Scientist: The target is a type II toxin-antitoxin system HicA family toxin from Nitrososphaerota: MSLRNHDWGDIVKVLTNHFGFRVDRQKGDHDMLIHDQSRRYTTVPRHNPVKERTLKTIHFQTALEPEEFLKFV

The starting antibody Fv, with heavy (H:) and light (L:) chains each numbered sequentially, is: VH: EVQLLESGGGLVQPGGSLRLSCAASGFTISSSAMSWVRQAPGKGLEWVSAIFSYGDSTYYADSVKGRFTISRDNSKNTLYLQMNSLRAEDTAVYYCVKFLTRWRGRNLEERDSWGRGTTVTVSS VL: QSVLTQPPSVSEAPGQRVTIACSGSSSDIGRSSVSWYQQLPGKAPTLLIYYNNQRASGVSDRFSGSKSGTSASLAISGLQSEDEADYYCAAADNIRMRWVFGGGTKVTVL

Colleague: All structures and binding outcomes here are computed predictions, not measurements.

Scientist: What comes of H:serine 32 to proline in CDR-H1, with H:asparagine 107 to lysine in CDR-H3?

Colleague: Predicted affinity increases, and this candidate becomes the parent sequence. Unlike the start, it docks convincingly. H:Lys107 grazes target His35 and Gln37, while H:Pro32 makes no lasting contact. Either swap could be responsible.

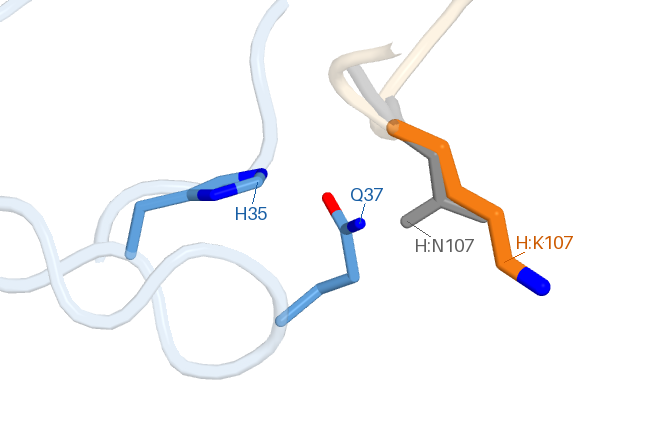
H:asparagine 107 to lysine, with the old side chain gray, the new one orange, and target His35 and Gln37 blue. Only one of the repeated predictions is pictured each time, with dashes for its possible hydrogen bonds; the discussion ignores those that don't recur across predictions.

Scientist: And H:serine 31 to aspartate in CDR-H1, plus H:tyrosine 59 to aspartate in CDR-H2?

Colleague: That comes out behind in the prediction. H:Ser31 brushes target Glu65 and H:Tyr59 rests on target Phe60, but the candidate has no reliable placement. Repulsion between acids or lost aromatic packing could explain it.

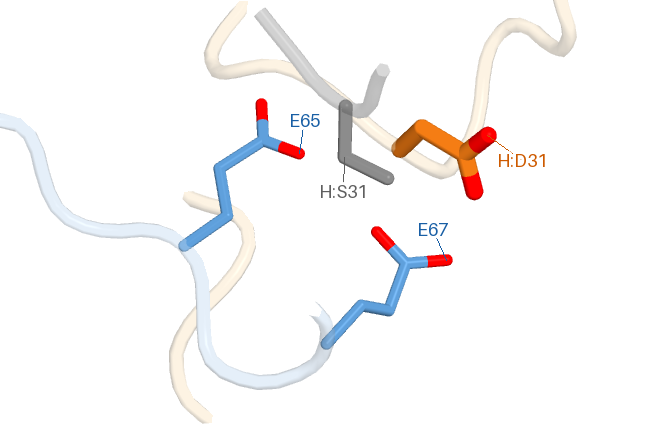
H:serine 31 to aspartate, with target Glu65 and Glu67.

Scientist: What about H:arginine 106 to glycine in CDR-H3 and L:glutamine 54 to asparagine in CDR-L2?

Colleague: Predicted affinity decreases sharply, and the docking becomes uncertain. In the parent sequence, H:Arg106 hydrogen-bonds to the target's Asn17 backbone, lies against Phe19 and Gly20, and bonds to His35 through its own backbone. L:Gln54 only skims target Gln37, so the arginine seems the greater loss.

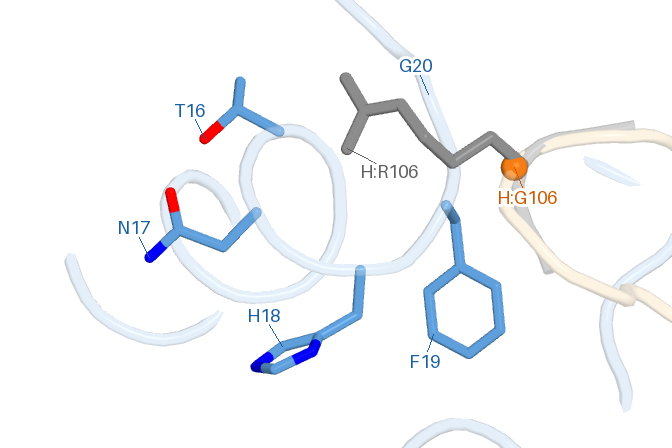
H:arginine 106 to glycine, with target Asn17, Phe19 and Gly20.

Scientist: How does H:leucine 108 to histidine, in CDR-H3, fare?

Colleague: It comes out far behind in the prediction, with no dependable binding mode. The leucine packs against target Ser38 and Arg40, and its backbone hydrogen-bonds to target Gln37. A rigid ring may fit that space poorly.

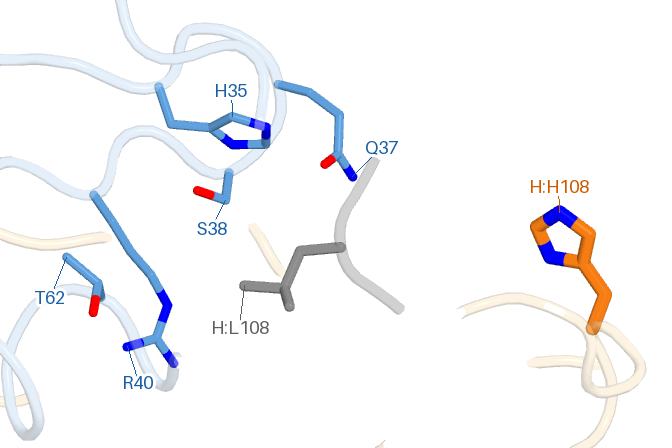
H:leucine 108 to histidine, with target Gln37, Ser38 and Arg40.

Scientist: Take H:tyrosine 59 to leucine, with H:glycine 105 to serine in CDR-H3.

Colleague: There is a large decrease in predicted affinity, and no clear pose. Leucine may not replace the tyrosine ring against target Phe60. Alternatively, H:Gly105, just touching target His18 and Phe19, may permit a loop shape that serine resists.

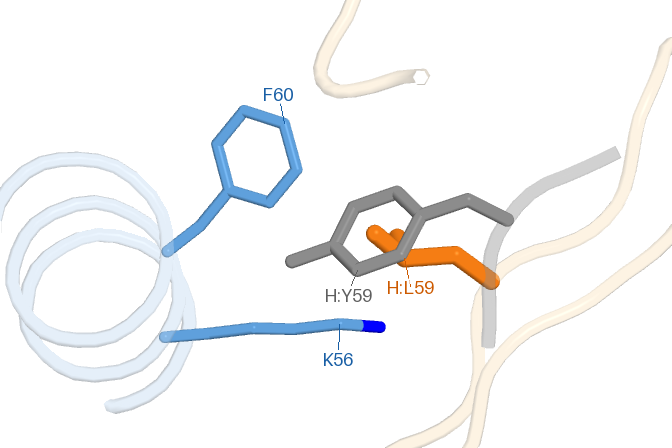
H:tyrosine 59 to leucine, with target Lys56 and Phe60.

Scientist: What does reverting H:lysine 107 to asparagine do?

Colleague: Predicted affinity decreases, and the placement is again unreliable. So the lysine matters, at least alongside H:Pro32, though its faint contacts with target His35 and Gln37 don't explain why.

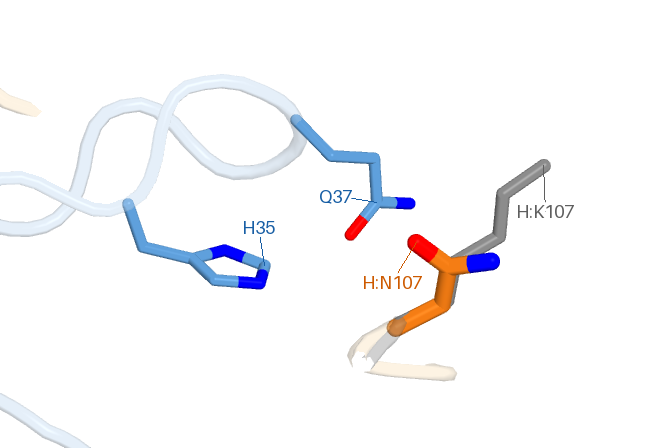
H:lysine 107 to asparagine, with target His35 and Gln37.

Scientist: And L:glutamine 54 to asparagine alone?

Colleague: Predicted affinity is about unchanged, so the parent sequence stays. Both amides skim target Gln37. That points to removing H:Arg106 as the cause of the earlier pair's steep drop.

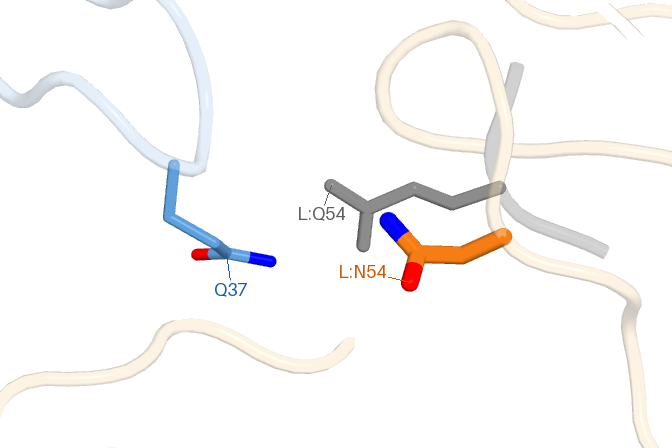
L:glutamine 54 to asparagine, with target Gln37.

Scientist: How about H:tyrosine 54 to histidine in CDR-H2, with H:leucine 108 to phenylalanine?

Colleague: The pair comes out behind in the prediction and lacks a trustworthy pose. H:Tyr54 nestles among target Ser2, Leu3, Glu52, Leu55, Lys56, His59 and Pro66, hydrogen-bonding to Glu52 and the Leu3 backbone. Histidine may underfill that site, or a ring at H:108 may again be the trouble.

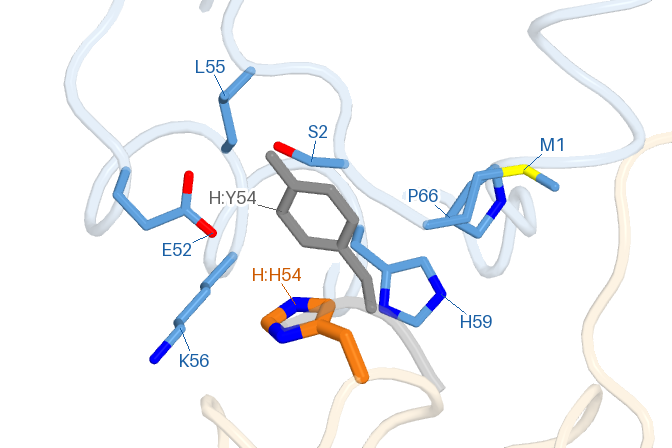
H:tyrosine 54 to histidine, with target Glu52, Leu55, Lys56 and His59.

Scientist: What happens with L:alanine 92 to lysine, in CDR-L3?

Colleague: Predicted affinity increases greatly, making this the parent sequence. The alanine has no stable target contact, whereas the lysine sits near target Arg40, another positive charge. H:Tyr54 also loses its packing against target Leu3. These contacts don't account for the gain.

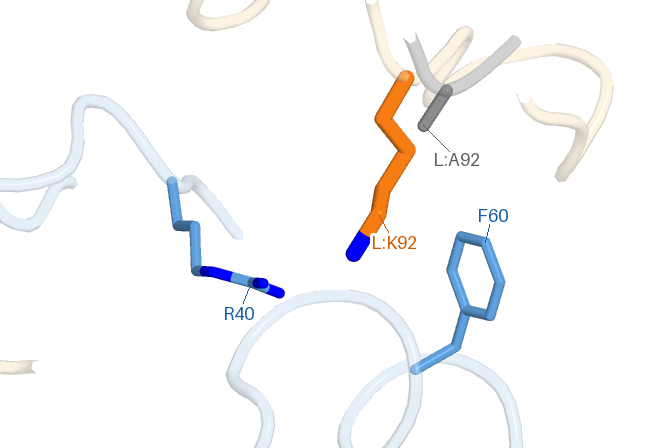
L:alanine 92 to lysine, with target Arg40 and Phe60.

Scientist: And H:lysine 107 to tyrosine, with L:arginine 31 to tryptophan in CDR-L1?

Colleague: This candidate comes out behind in the prediction, although glancing contacts become fuller. H:Tyr107 packs against target Gln37, and L:Trp31 against target Met32 and Tyr41, with a backbone hydrogen bond to the latter. However, L:Tyr51 loses its packing on target Gln37. That, or giving up the lysine, may outweigh the additions.

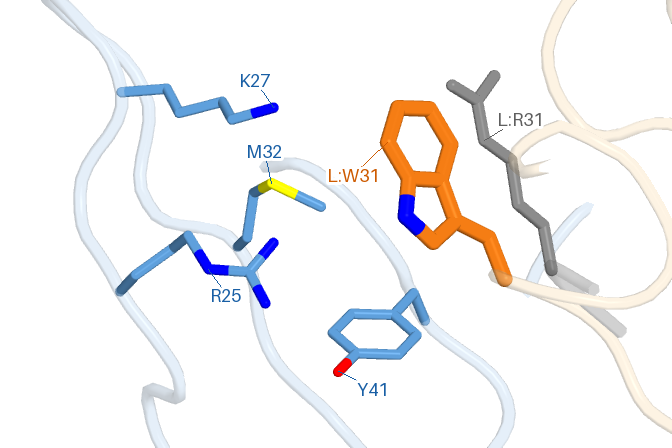
L:arginine 31 to tryptophan, with target Met32 and Tyr41.

Scientist: Within CDR-L1, what of L:arginine 31 to glycine and L:serine 33 to threonine?

Colleague: Predicted affinity decreases. L:Gly31 still brushes target Tyr41 but no longer Arg39. L:Thr33 keeps serine's packing against target Arg39 but loses its hydrogen bond to the target's Ser38 backbone. The extra methyl may misalign the hydroxyl, though either swap could be costly.

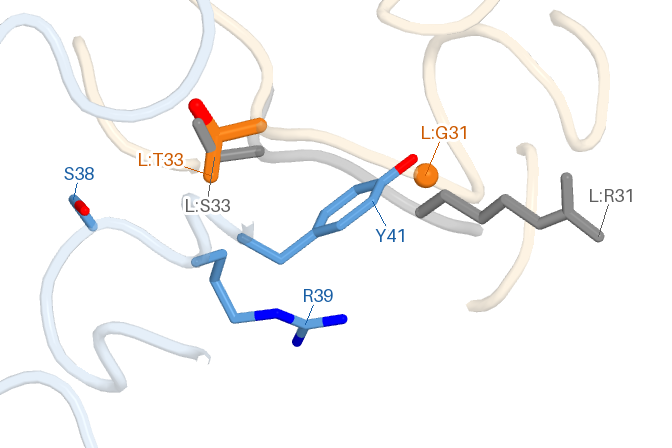
L:serine 33 to threonine and L:arginine 31 to glycine, with target Ser38, Arg39 and Tyr41.

Scientist: Where does H:tryptophan 103 to tyrosine, in CDR-H3, land?

Colleague: Behind the parent sequence in the prediction. Tyrosine retains the packing with target Phe19, Phe21 and Leu64 and the hydrogen bond to the Thr62 backbone, but misses target His35. Other contacts come and go, yet the larger indole probably fills this mostly hydrophobic patch better.

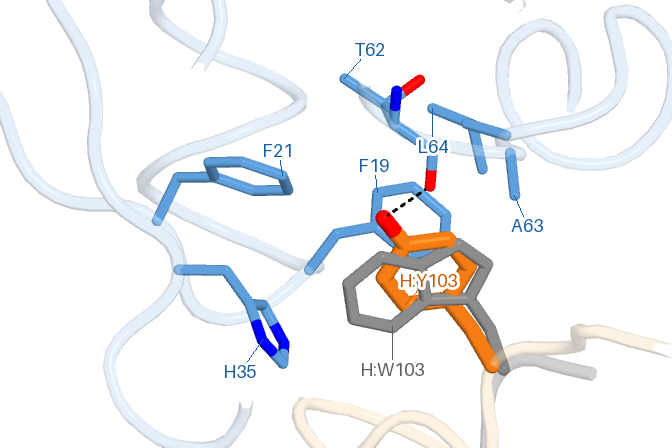
H:tryptophan 103 to tyrosine, with target Phe19, Phe21, His35 and Leu64.

Scientist: Consider L:tyrosine 51 to threonine in CDR-L2, with L:methionine 97 to leucine in CDR-L3.

Colleague: It comes out ahead in the prediction, and both swaps enter the parent sequence. Their partners are unchanged: target Gln37 and Ser38 for L:Thr51, target Thr57 and Phe60 for L:Leu97. Elsewhere, H:Trp103 gains packing with target Thr62, and L:Arg31 gains packing and a backbone hydrogen bond with target Tyr41. More compact side chains may let the loops settle, but neither swap is isolated.

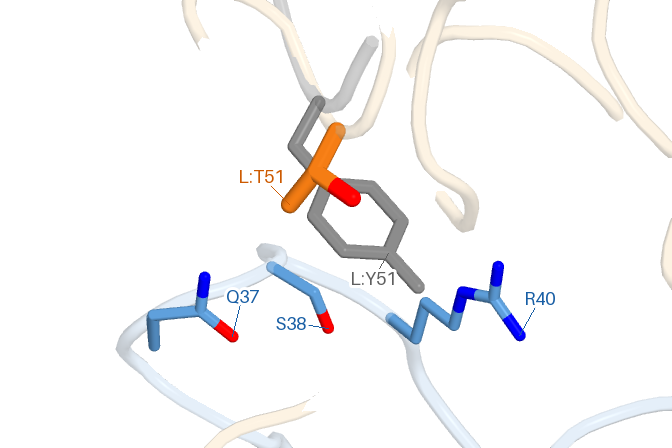
L:tyrosine 51 to threonine, with target Gln37, Ser38 and Arg40.

Scientist: What about H:arginine 106 to tyrosine?

Colleague: It is roughly level in the prediction and isn't kept. Tyrosine preserves arginine's contacts and adds packing with target Asn17 and His18, while H:Trp103 trades its hold on target Thr62 for a bond to the Ala63 backbone. Given the glycine result, reach and hydrogen bonding seem more important here than charge.

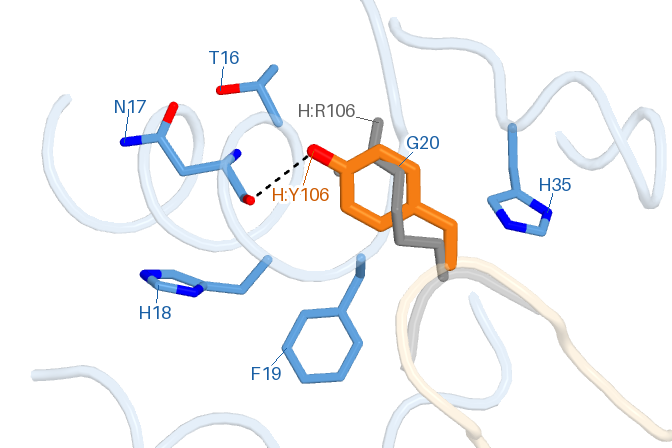
H:arginine 106 to tyrosine, with target Asn17, His18, Phe19 and Gly20.

Scientist: And L:asparagine 52 to glutamate in CDR-L2, plus L:leucine 97 to tyrosine?

Colleague: Together they decrease predicted affinity. L:Glu52 exchanges a hydrogen bond to the target's Ser38 backbone for a salt bridge with Arg39. L:Tyr97 keeps target Phe60 but loses Thr57, and H:Tyr54 parts from target Glu52 and Leu55. The salt bridge apparently cannot repay those losses.

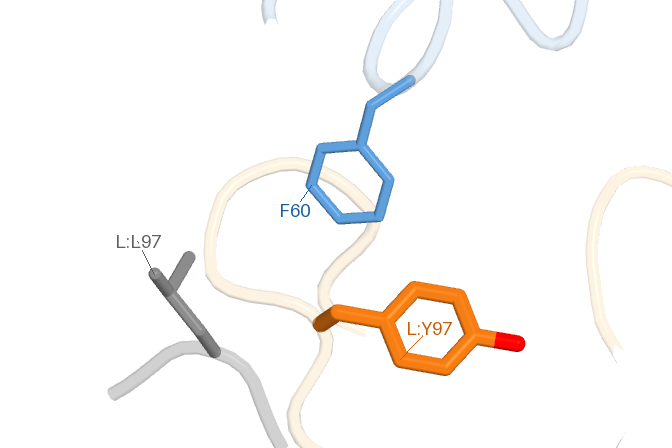
L:leucine 97 to tyrosine, with target Phe60.

Scientist: How do H:serine 31 to glycine and, in CDR-L3, L:aspartate 93 to glutamate fare?

Colleague: They come out behind in the prediction. H:Gly31 still grazes target Glu65, while L:Glu93 loses aspartate's faint touch on target Phe60. The cost may be indirect, since H:Phe52 loses packing with target His59, and H:Tyr54 with target Glu52 and Leu55.

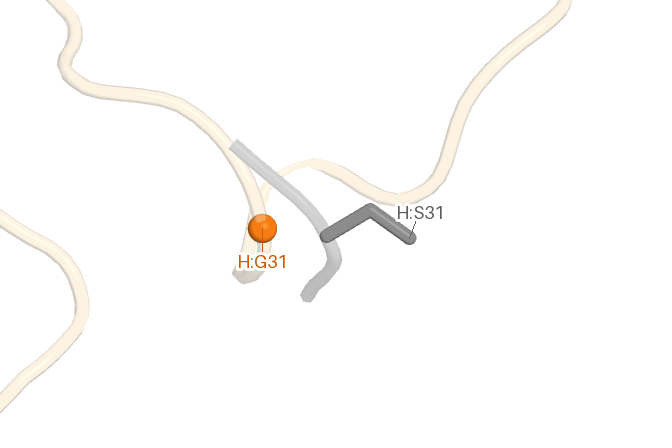
H:serine 31 to glycine, with no target residue near enough to draw.

Scientist: What does H:leucine 108 to threonine give?

Colleague: Predicted affinity holds about steady, so leucine stays. Threonine loses packing with target His35, but keeps the backbone bond to Gln37 and packing with Arg40, and adds hydrogen bonds to both. Polar contacts seem to compensate, suggesting this position accepts branched side chains more readily than rings.

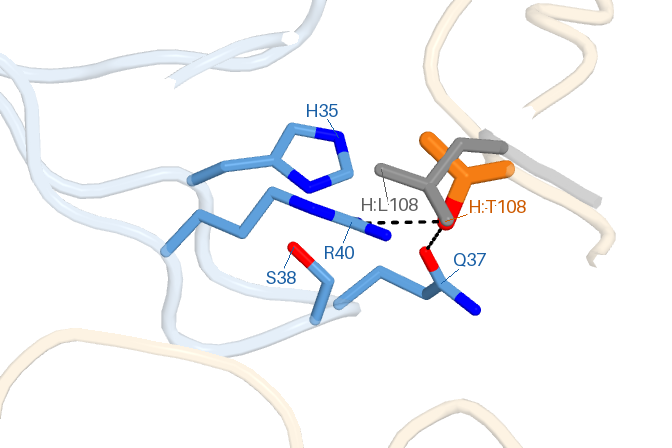
H:leucine 108 to threonine, with target His35, Gln37 and Arg40.

Scientist: Which design is best overall?

Colleague: The one carrying H:Pro32, H:Lys107, L:Thr51, L:Lys92 and L:Leu97, which comes out far ahead of the start in the prediction and has a confidently modelled interface: VH: EVQLLESGGGLVQPGGSLRLSCAASGFTISSPAMSWVRQAPGKGLEWVSAIFSYGDSTYYADSVKGRFTISRDNSKNTLYLQMNSLRAEDTAVYYCVKFLTRWRGRKLEERDSWGRGTTVTVSS VL: QSVLTQPPSVSEAPGQRVTIACSGSSSDIGRSSVSWYQQLPGKAPTLLIYTNNQRASGVSDRFSGSKSGTSASLAISGLQSEDEADYYCAAKDNIRLRWVFGGGTKVTVL

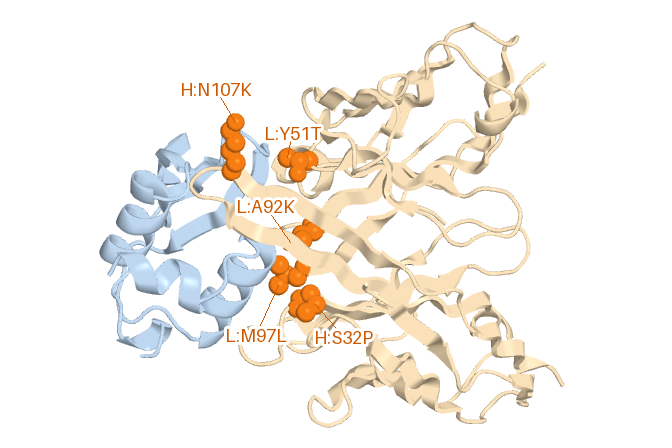
The whole final complex, with the target pale blue, the binder pale orange, and side chains differing from the start as orange spheres.

Scientist: So what does this target want from a binder?

Colleague: The predictions favor large aromatics on the heavy chain: H:Trp103 against target Phe19, Phe21, His35 and Leu64 and, judging from paired swaps, H:Tyr54 beside target Glu52 and Leu55 and H:Tyr59 on target Phe60. In CDR-H3 they favor a long hydrogen-bonding side chain at H:106, lysine at H:107, and leucine or threonine at H:108. Nearby, H:Glu110 forms a salt bridge with target Arg40.

On the light chain, the clearest preference is L:Lys92, which in the final model packs against target Phe60 and bonds to its backbone. L:Thr51 and L:Leu97 are favored as a pair, and the small polar L:Ser33 and L:Asn52 hold the target's Ser38 backbone.

The predictions argue against glycine at H:106, rings at H:108, shrinking the heavy chain's aromatics, and adding contacts at the expense of those around H:Tyr54.